# Side-chain swaps in a nanobody against a DUF1971 protein

The surface covered by this nanobody combined hydrophobic strand residues, a short helix and loops rich in positive charge. It belonged to a DUF1971 domain-containing protein from Sphingomonadales.

Target sequence: MTANRFALPEAVTSYRRIGPFTSANLPGGLLREHRLKEGNWGRVEVKSGSIGFVWDDDGADKGGVAVVRARQTIIVPPTVPHHLQSLGEEFELEIEFLSEG

Starting nanobody, numbered sequentially rather than by an antibody scheme: QVQLQESGGGLVQAGGSLRLSCAASGGTSSIYRMGWFRQAPGKEREFVAASYWNGGSTYYADSVRGRFTISRDNAKNTVYLEMNSLKPEDTAVYYCAALILPLDGELDPEFYPFWGQGTQVTVSS

Co-folded model of the target and the binder:
């Protein structure tokens, strides 16, 4: 169970889903600080295993590792810096992107 | 998964022109942006040009602005790089790459999960 820091706005619409990703094909840049472009929300869905998620902005959650496990999701708002972190185990995840119309 | 294949490289005299092609296949609906990068011997891979897959803005490195043009043929799932007024410093292996994420890091090659094999461009004086 993950306590999501952010919730999807009611007015967003899914426009793309990518994956599945494992350690073998996850783009390496996702393991370094990055952020989504304005207008783009993400929903990371872990299908199996687990992965760490780290917020990099100056908020209260900076530097803490949230463990996202199978059947859990984490919501990523536009422009907020973050990165994924390997926990040393196998994982499979998908990413859904949503935008305001 | 997305597969990319470059073509059109070769030897050309300074001041000449070449057109590179990058054909995309395999899951192209996941592509957000296409990019061209290049790598000269002994140097790091550097950004050249990028275009959104579904239309929109194009971007160019300062060193090629005004000489290179990126374009796209939707029917063929192909992105082109038209290179004019070529200089010896443009000599490099040119790579096509596909970005699948809407990130602010789109000029950084580490965010591109899919790459072609590269095509050599050699500009002689």
């Amino acid at each position: 169970m993950t306590a999501n820091r952010f919730a999807l706005p009611e007015a967003v619409t899914s426009y793309r889903r990518i994956g599945p990703f494992t350690s073998a094909n996850l783009p390496g840049g996702l393991l370094r600080e990055h952020r989504l472009k304005e207008g783009n929300w993400g929903r990371v869905e872990v299908k199996s295993g687990s992965i760490g998620f780290v917020w990099d902005d100056d908020g209260a959650d900076k530097g803490g590792v949230a463990v996202v496990r199978a059947r859990q999701t984490i919501i990523v708002p536009p422009t907020v810096p973050h990165h994924l972190q390997s926990l040393g185990e196998e994982f499979e995840l998908e990413i859904e992107f949503l935008s305001e119309g | 998964q997305v597969q990319l294949q470059e073509s059109g490289g070769g030897l050309v005299q300074a001041g000449g022109s070449l057109r590179l092609s990058c054909a995309a296949s395999g899951g192209t609906s996941s592509i957000y942006r296409m990019g061209w990068f290049r790598q000269a011997p002994g140097k790091e891979r550097e950004f050249v040009a990028a275009s959104y897959w579904n239309g929109g803005s194009t971007y160019y490195a300062d060193s090629v602005r005004g000489r290179f043009t990126i374009s796209r043929d939707n029917a063929k799932n192909t992105v082109y790089l038209e290179m004019n007024s070529l200089k010896p410093e443009d000599t490099a292996v040119y790579y096509c790459a596909a970005l699948i994420l809407p990130l602010d890091g789109e000029l950084d090659p580490e965010f591109y999960p899919f790459w072609g094999q590269g095509t050599q461009v050699t500009v002689s004086s």

The binder's CDR3 loop made most of the contacts, covering target I18, L30 and F97 and pairing acidic side chains with target R32 and K37. All structures and binding effects described here were computed, not measured.

## I31L + I100Y

Binder I31, in CDR1, grazed target R16, while I100, in CDR3, made a backbone hydrogen bond to R16 and lay against target I18 and F21. The mutant ranked worse than the starting design. It gave no reliable pose, and neither swap could be singled out.

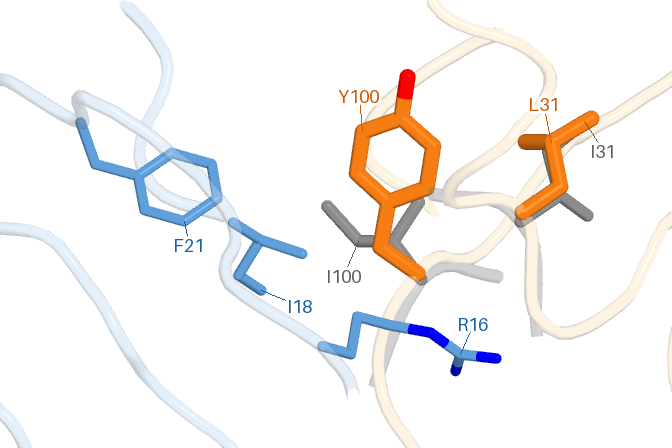
I31L and I100Y near target R16, I18 and F21, with old side chains gray, new ones orange and target residues blue. Here and below, any dashes link polar atoms that lie close in one sampled model; the description keeps to bonds found in a majority of the models.

## L101P + L103P

In CDR3, L101 touched target I18, L30 and F97, and L103 met target H34. With two prolines, computed binding went down. The pose was uncertain, but proline restricts the backbone and may have distorted the loop.

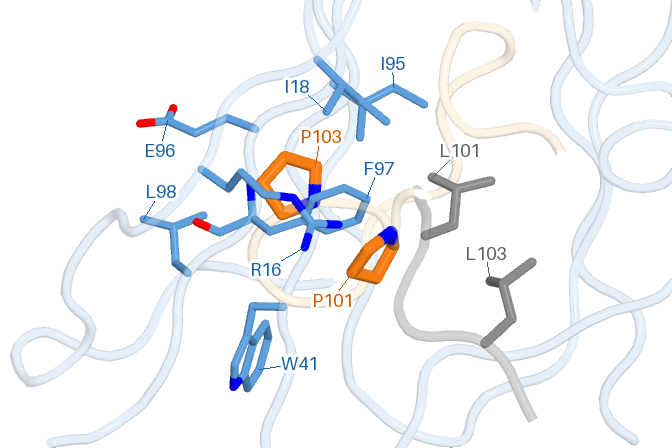
L101P and L103P, overlaid on the earlier pose, near target I18, I95 and F97.

## L103R

Arginine replaced the binder leucine resting on target H34. This swap was predicted to weaken binding. No dependable pose emerged, though a positive charge plausibly suited this basic loop poorly.

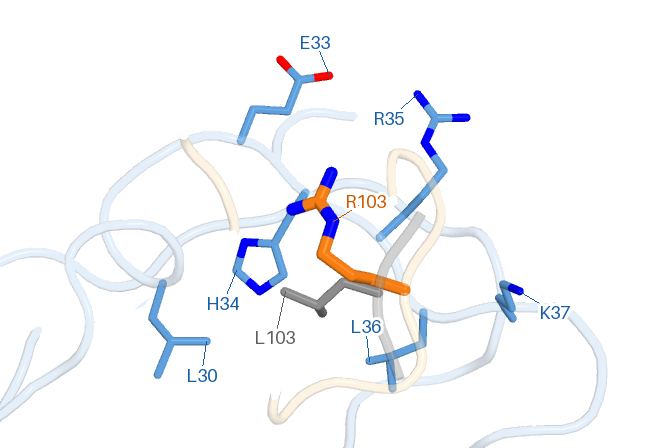
L103R beside target H34, R35 and K37.

## I31R + E106S

Binder I31 lightly touched target R16, and E106, in CDR3, formed a salt bridge with target K37. The mutant underperformed in silico and could not be placed reliably. Both swaps made the binder more positive, a probable liability here.

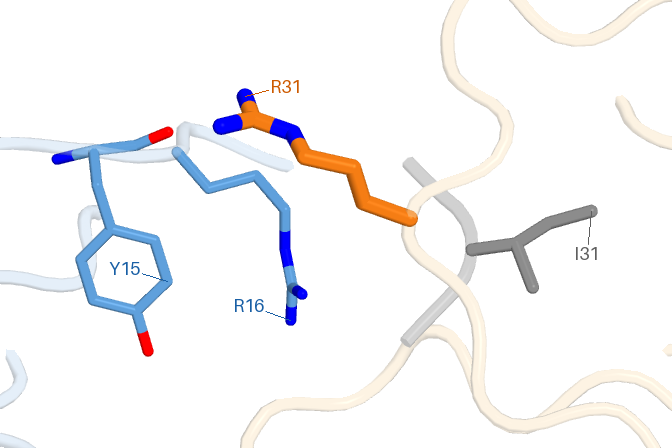
I31R, overlaid on the earlier pose, near target Y15 and R16.

## Y32E + P102E

Binder Y32, in CDR1, leaned on target R16. P102, in CDR3, sat against target N40 and F97 and shared a backbone hydrogen bond with target K37. The pair ranked worse, with no trustworthy pose. Putting a charge beside the ring of F97 may have been costly.

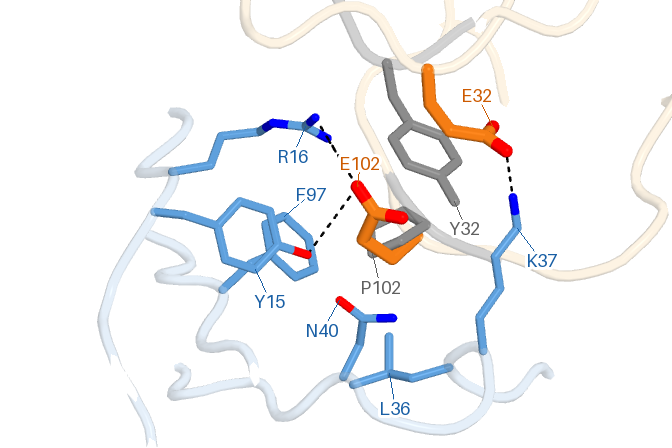
Y32E and P102E with target R16, K37, N40 and F97.

## Y32R

The binder tyrosine against target R16 became arginine. This mutant was predicted to bind more weakly, so the starting design remained the running best. Its placement was unresolved, but repulsion between the two arginines was a likely cause.

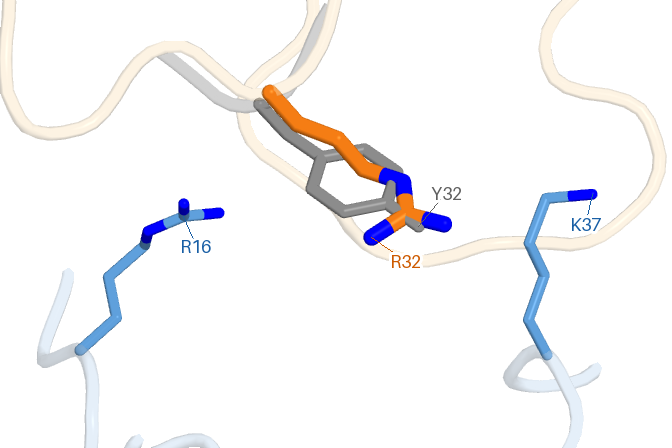
Y32R near target R16 and K37.

## I100L + D104Y

Binder I100 contacted target R16, I18 and F21. D104, in CDR3, formed a salt bridge with target K37 and met target R35 through packing and a backbone hydrogen bond. Computed binding went up sharply, and the mutant became the running best.

L100 kept R16 and I18 but left F21. Y104 retained the backbone bond and spread across target R35, L36 and K37, while binder Y52 gained a hydrogen bond to K37. An aromatic ring can lie along the hydrocarbon stems of arginine and lysine, which may have outweighed the lost salt bridge, although neither swap was tested alone.

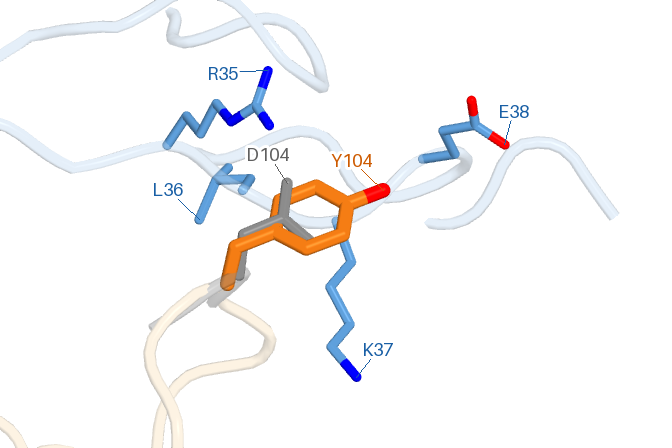
D104Y with target R35, L36, K37 and E38.

## Y32E

Glutamate again replaced the binder tyrosine beside target R16, now as a single swap. The mutant outperformed the running best in silico and took its place.

E32 still lay against R16 and added a salt bridge to it. Binder S30 also reached R16, and binder L103 reached target L36. Charge pairing was the likely benefit, consistent with the loss for Y32R. The earlier loss with Y32E + P102E may therefore have come from P102E, though the background differed.

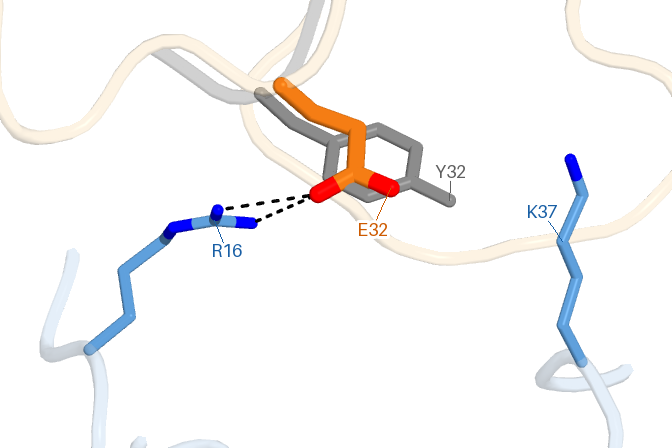
Y32E near target R16 and K37.

## L100I + Y104D

These swaps restored the original residues where binder L100 met target R16 and I18 and binder Y104 covered target R35, L36 and K37. The mutant ranked far worse.

I100 lost I18, and D104 lost L36 without recovering its salt bridge. Binder E32 gained a salt bridge to K37, but it and S30 stopped packing against R16, and binder E110 lost a backbone bond to target G28. The leucine and tyrosine together seemed to seat the wider interface better.

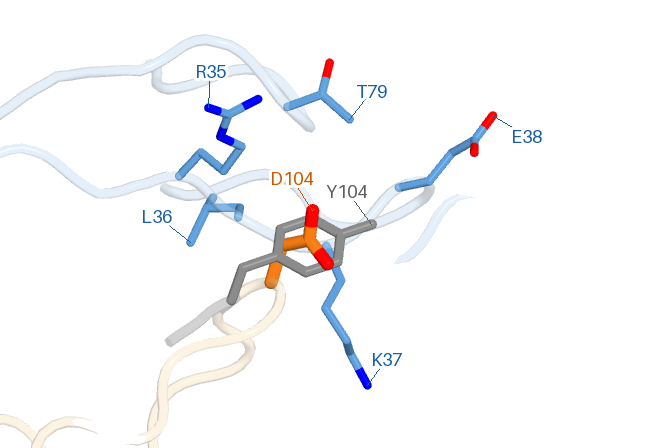
Y104D with target R35, L36, K37 and E38.

## R33A + Y52M

Binder R33, in CDR1, held a positive charge close to target K37, to which Y52, in CDR2, was hydrogen-bonded. The pair was predicted to strengthen binding and was carried forward.

A33 made no persistent contact, and M52 only brushed K37. Binder E32 lost its packing against target R16, and binder Y104 lost target L36 and the backbone bond to target R35. Relief of charge repulsion may have outweighed these losses, but the swaps were not separated.

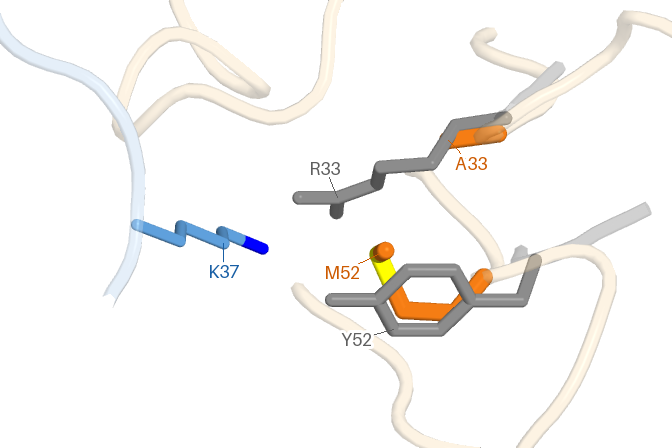
R33A and Y52M around target K37.

## L103M + Y104W

In the new running best, L103 touched target H34, and Y104 lay along target R35 and K37. The mutant was predicted to bind much more weakly. Yet M103 added target L30 and L36, W104 kept both partners, and binder E32 regained packing against target R16. The contacts did not explain the loss.

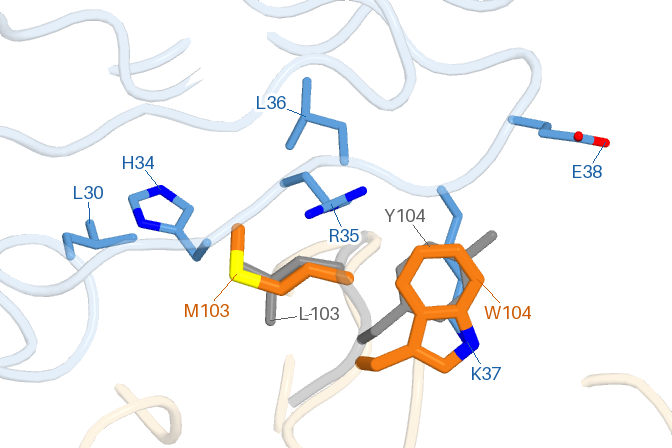
L103M and Y104W with target L30, H34, R35, L36 and K37.

## L100I + F111P

Binder L100 met target R16 and I18, while F111, in CDR3, covered target G29, L30 and H34. Computed binding went down steeply, leaving no credible pose. Removing the ring and constraining the backbone could both have contributed, as could the isoleucine.

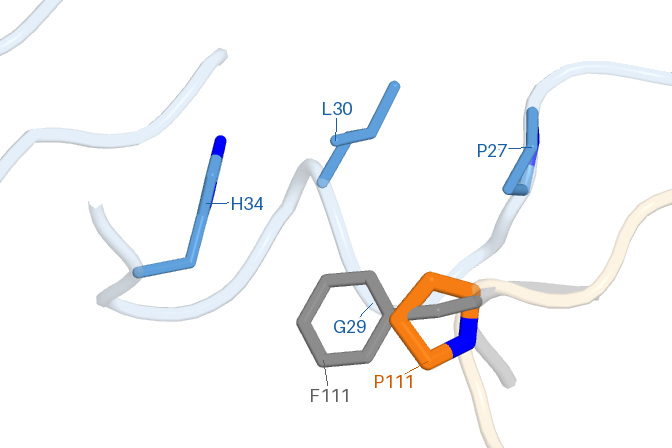
F111P, overlaid on the earlier pose, near target G29, L30 and H34.

## P102Q + Y104D

Binder P102 engaged target K37, N40 and F97, and Y104 rested on target R35 and K37. This mutant underperformed badly in silico. With its pose undetermined, one could only infer that polar side chains were poor substitutes for the two rings.

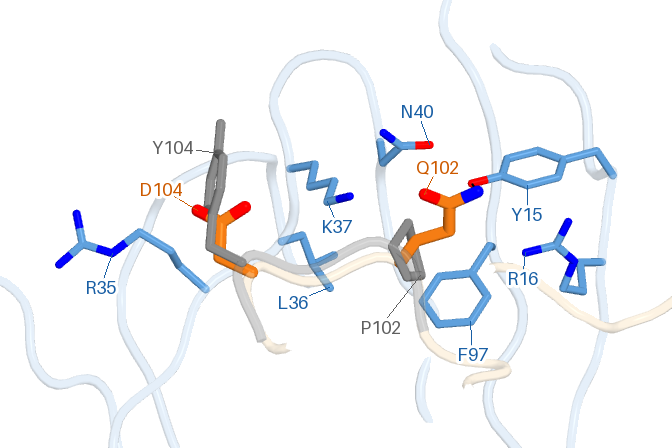
P102Q and Y104D with target R35, K37, N40 and F97.

## E110M + F111P

Binder E110, in CDR3, made backbone hydrogen bonds with target G28 and G29 and a salt bridge with target R32. Its neighbor F111 touched target G29, L30 and H34. The swaps were predicted to weaken binding greatly. No pose was reliable, perhaps because both grips on the short helix were disturbed.

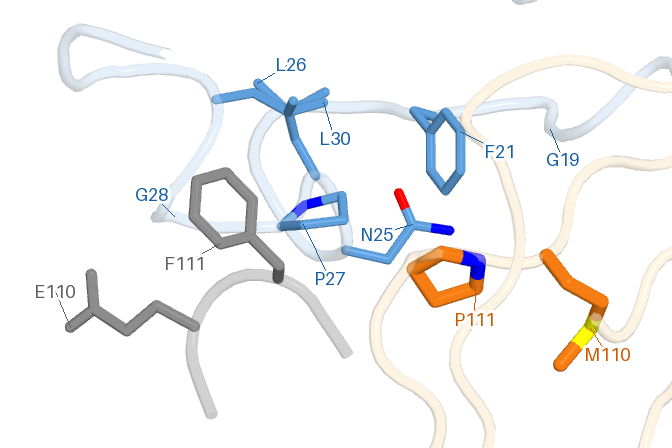
E110M and F111P, overlaid on the earlier pose, near target P27, G28 and L30.

## L101Y + Y104H

Binder L101 sat on target I18 and F97, and Y104 on target R35 and K37. The mutant ranked worse. Y101 added target L30 and I95, whereas H104 lost R35. Either that loss or crowding by the tyrosine could have been responsible.

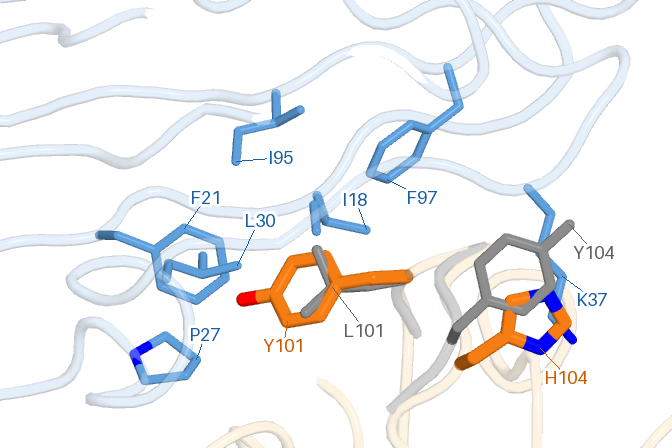
L101Y and Y104H with target I18, L30, K37, I95 and F97.

## Y104D + F111E

Acids replaced binder Y104, on target R35 and K37, and F111, on target G29, L30 and H34. Computed binding fell far below that of the running best, and the pose was uncertain. Even near basic residues, negative charge apparently could not replace aromatic packing.

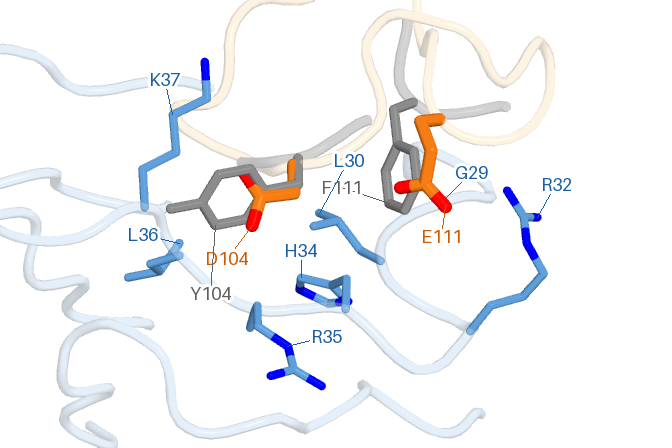
Y104D and F111E with target G29, L30, H34, R35 and K37.

## L100M + F111V

Binder L100, against target I18, and F111, against target G29, L30 and H34, were exchanged for other hydrophobic residues. The result ranked far worse. M100 kept its backbone bond to target R16 but lost I18, and V111 reached only G29. Shape and reach seemed to matter beyond hydrophobicity.

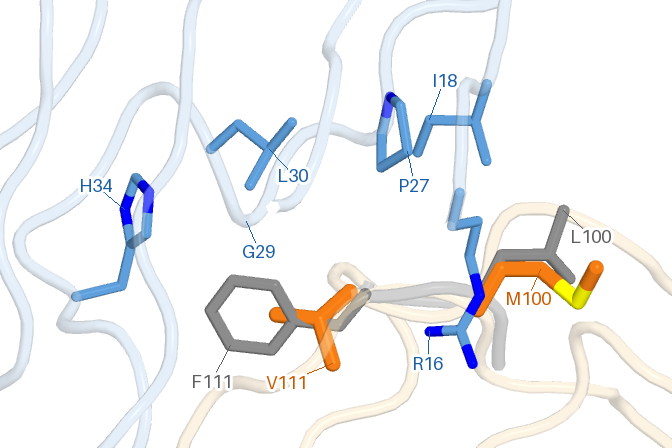
L100M and F111V with target R16, I18, G29, L30 and H34.

## P102A + Y104D

Binder P102 contacted target K37, N40 and F97, while Y104 spanned target R35 and K37. The mutant underperformed in silico.

A102 preserved the proline's contacts, but D104 lost R35. New contacts from binder E32, L101 and P113 to target K37, P27 and F21, respectively, did not compensate. The loss was smaller than with P102Q + Y104D, suggesting that alanine fitted better than glutamine.

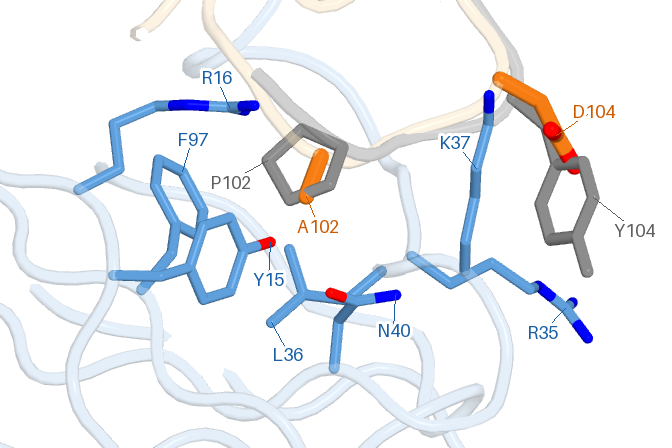
P102A and Y104D with target R35, K37, N40 and F97.

## What this target wants from a binder

The best design carried Y32E + R33A + Y52M + I100L + D104Y. It ranked far better than the start and had a confidently predicted interface.

Final sequence: QVQLQESGGGLVQAGGSLRLSCAASGGTSSIEAMGWFRQAPGKEREFVAASMWNGGSTYYADSVRGRFTISRDNAKNTVYLEMNSLKPEDTAVYYCAALLLPLYGELDPEFYPFWGQGTQVTVSS

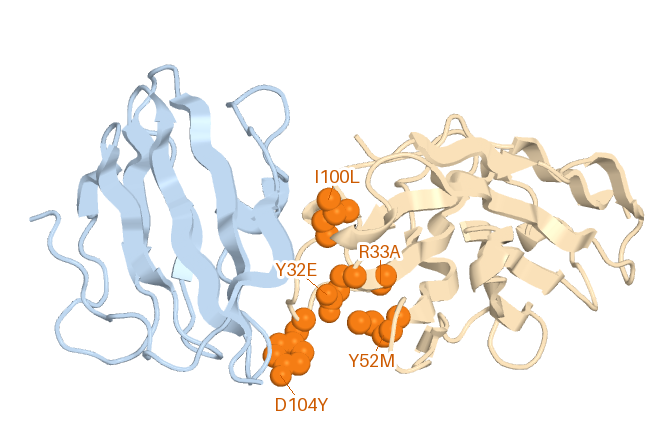
The whole final complex, with the target pale blue, the binder pale orange and the side chains that differ from the start as orange spheres.

The predictions favored a largely hydrophobic CDR3 core: leucines at binder 100 and 101 over target I18, compact proline at 102 against target N40 and F97, and leucine at 103 on target H34. They favored tyrosine at 104 along target R35 and K37, and phenylalanine at 111 across target G29, L30 and H34. Most of these preferences rested on paired swaps.

Around that core, the favored design paired binder E32 with target R16, E106 with target K37, and D108 and E110 with target R32. The predictions argued against arginine near the target's basic residues, new prolines in CDR3, and acids in place of its aromatic rings. Extra contacts alone did not ensure tighter computed binding.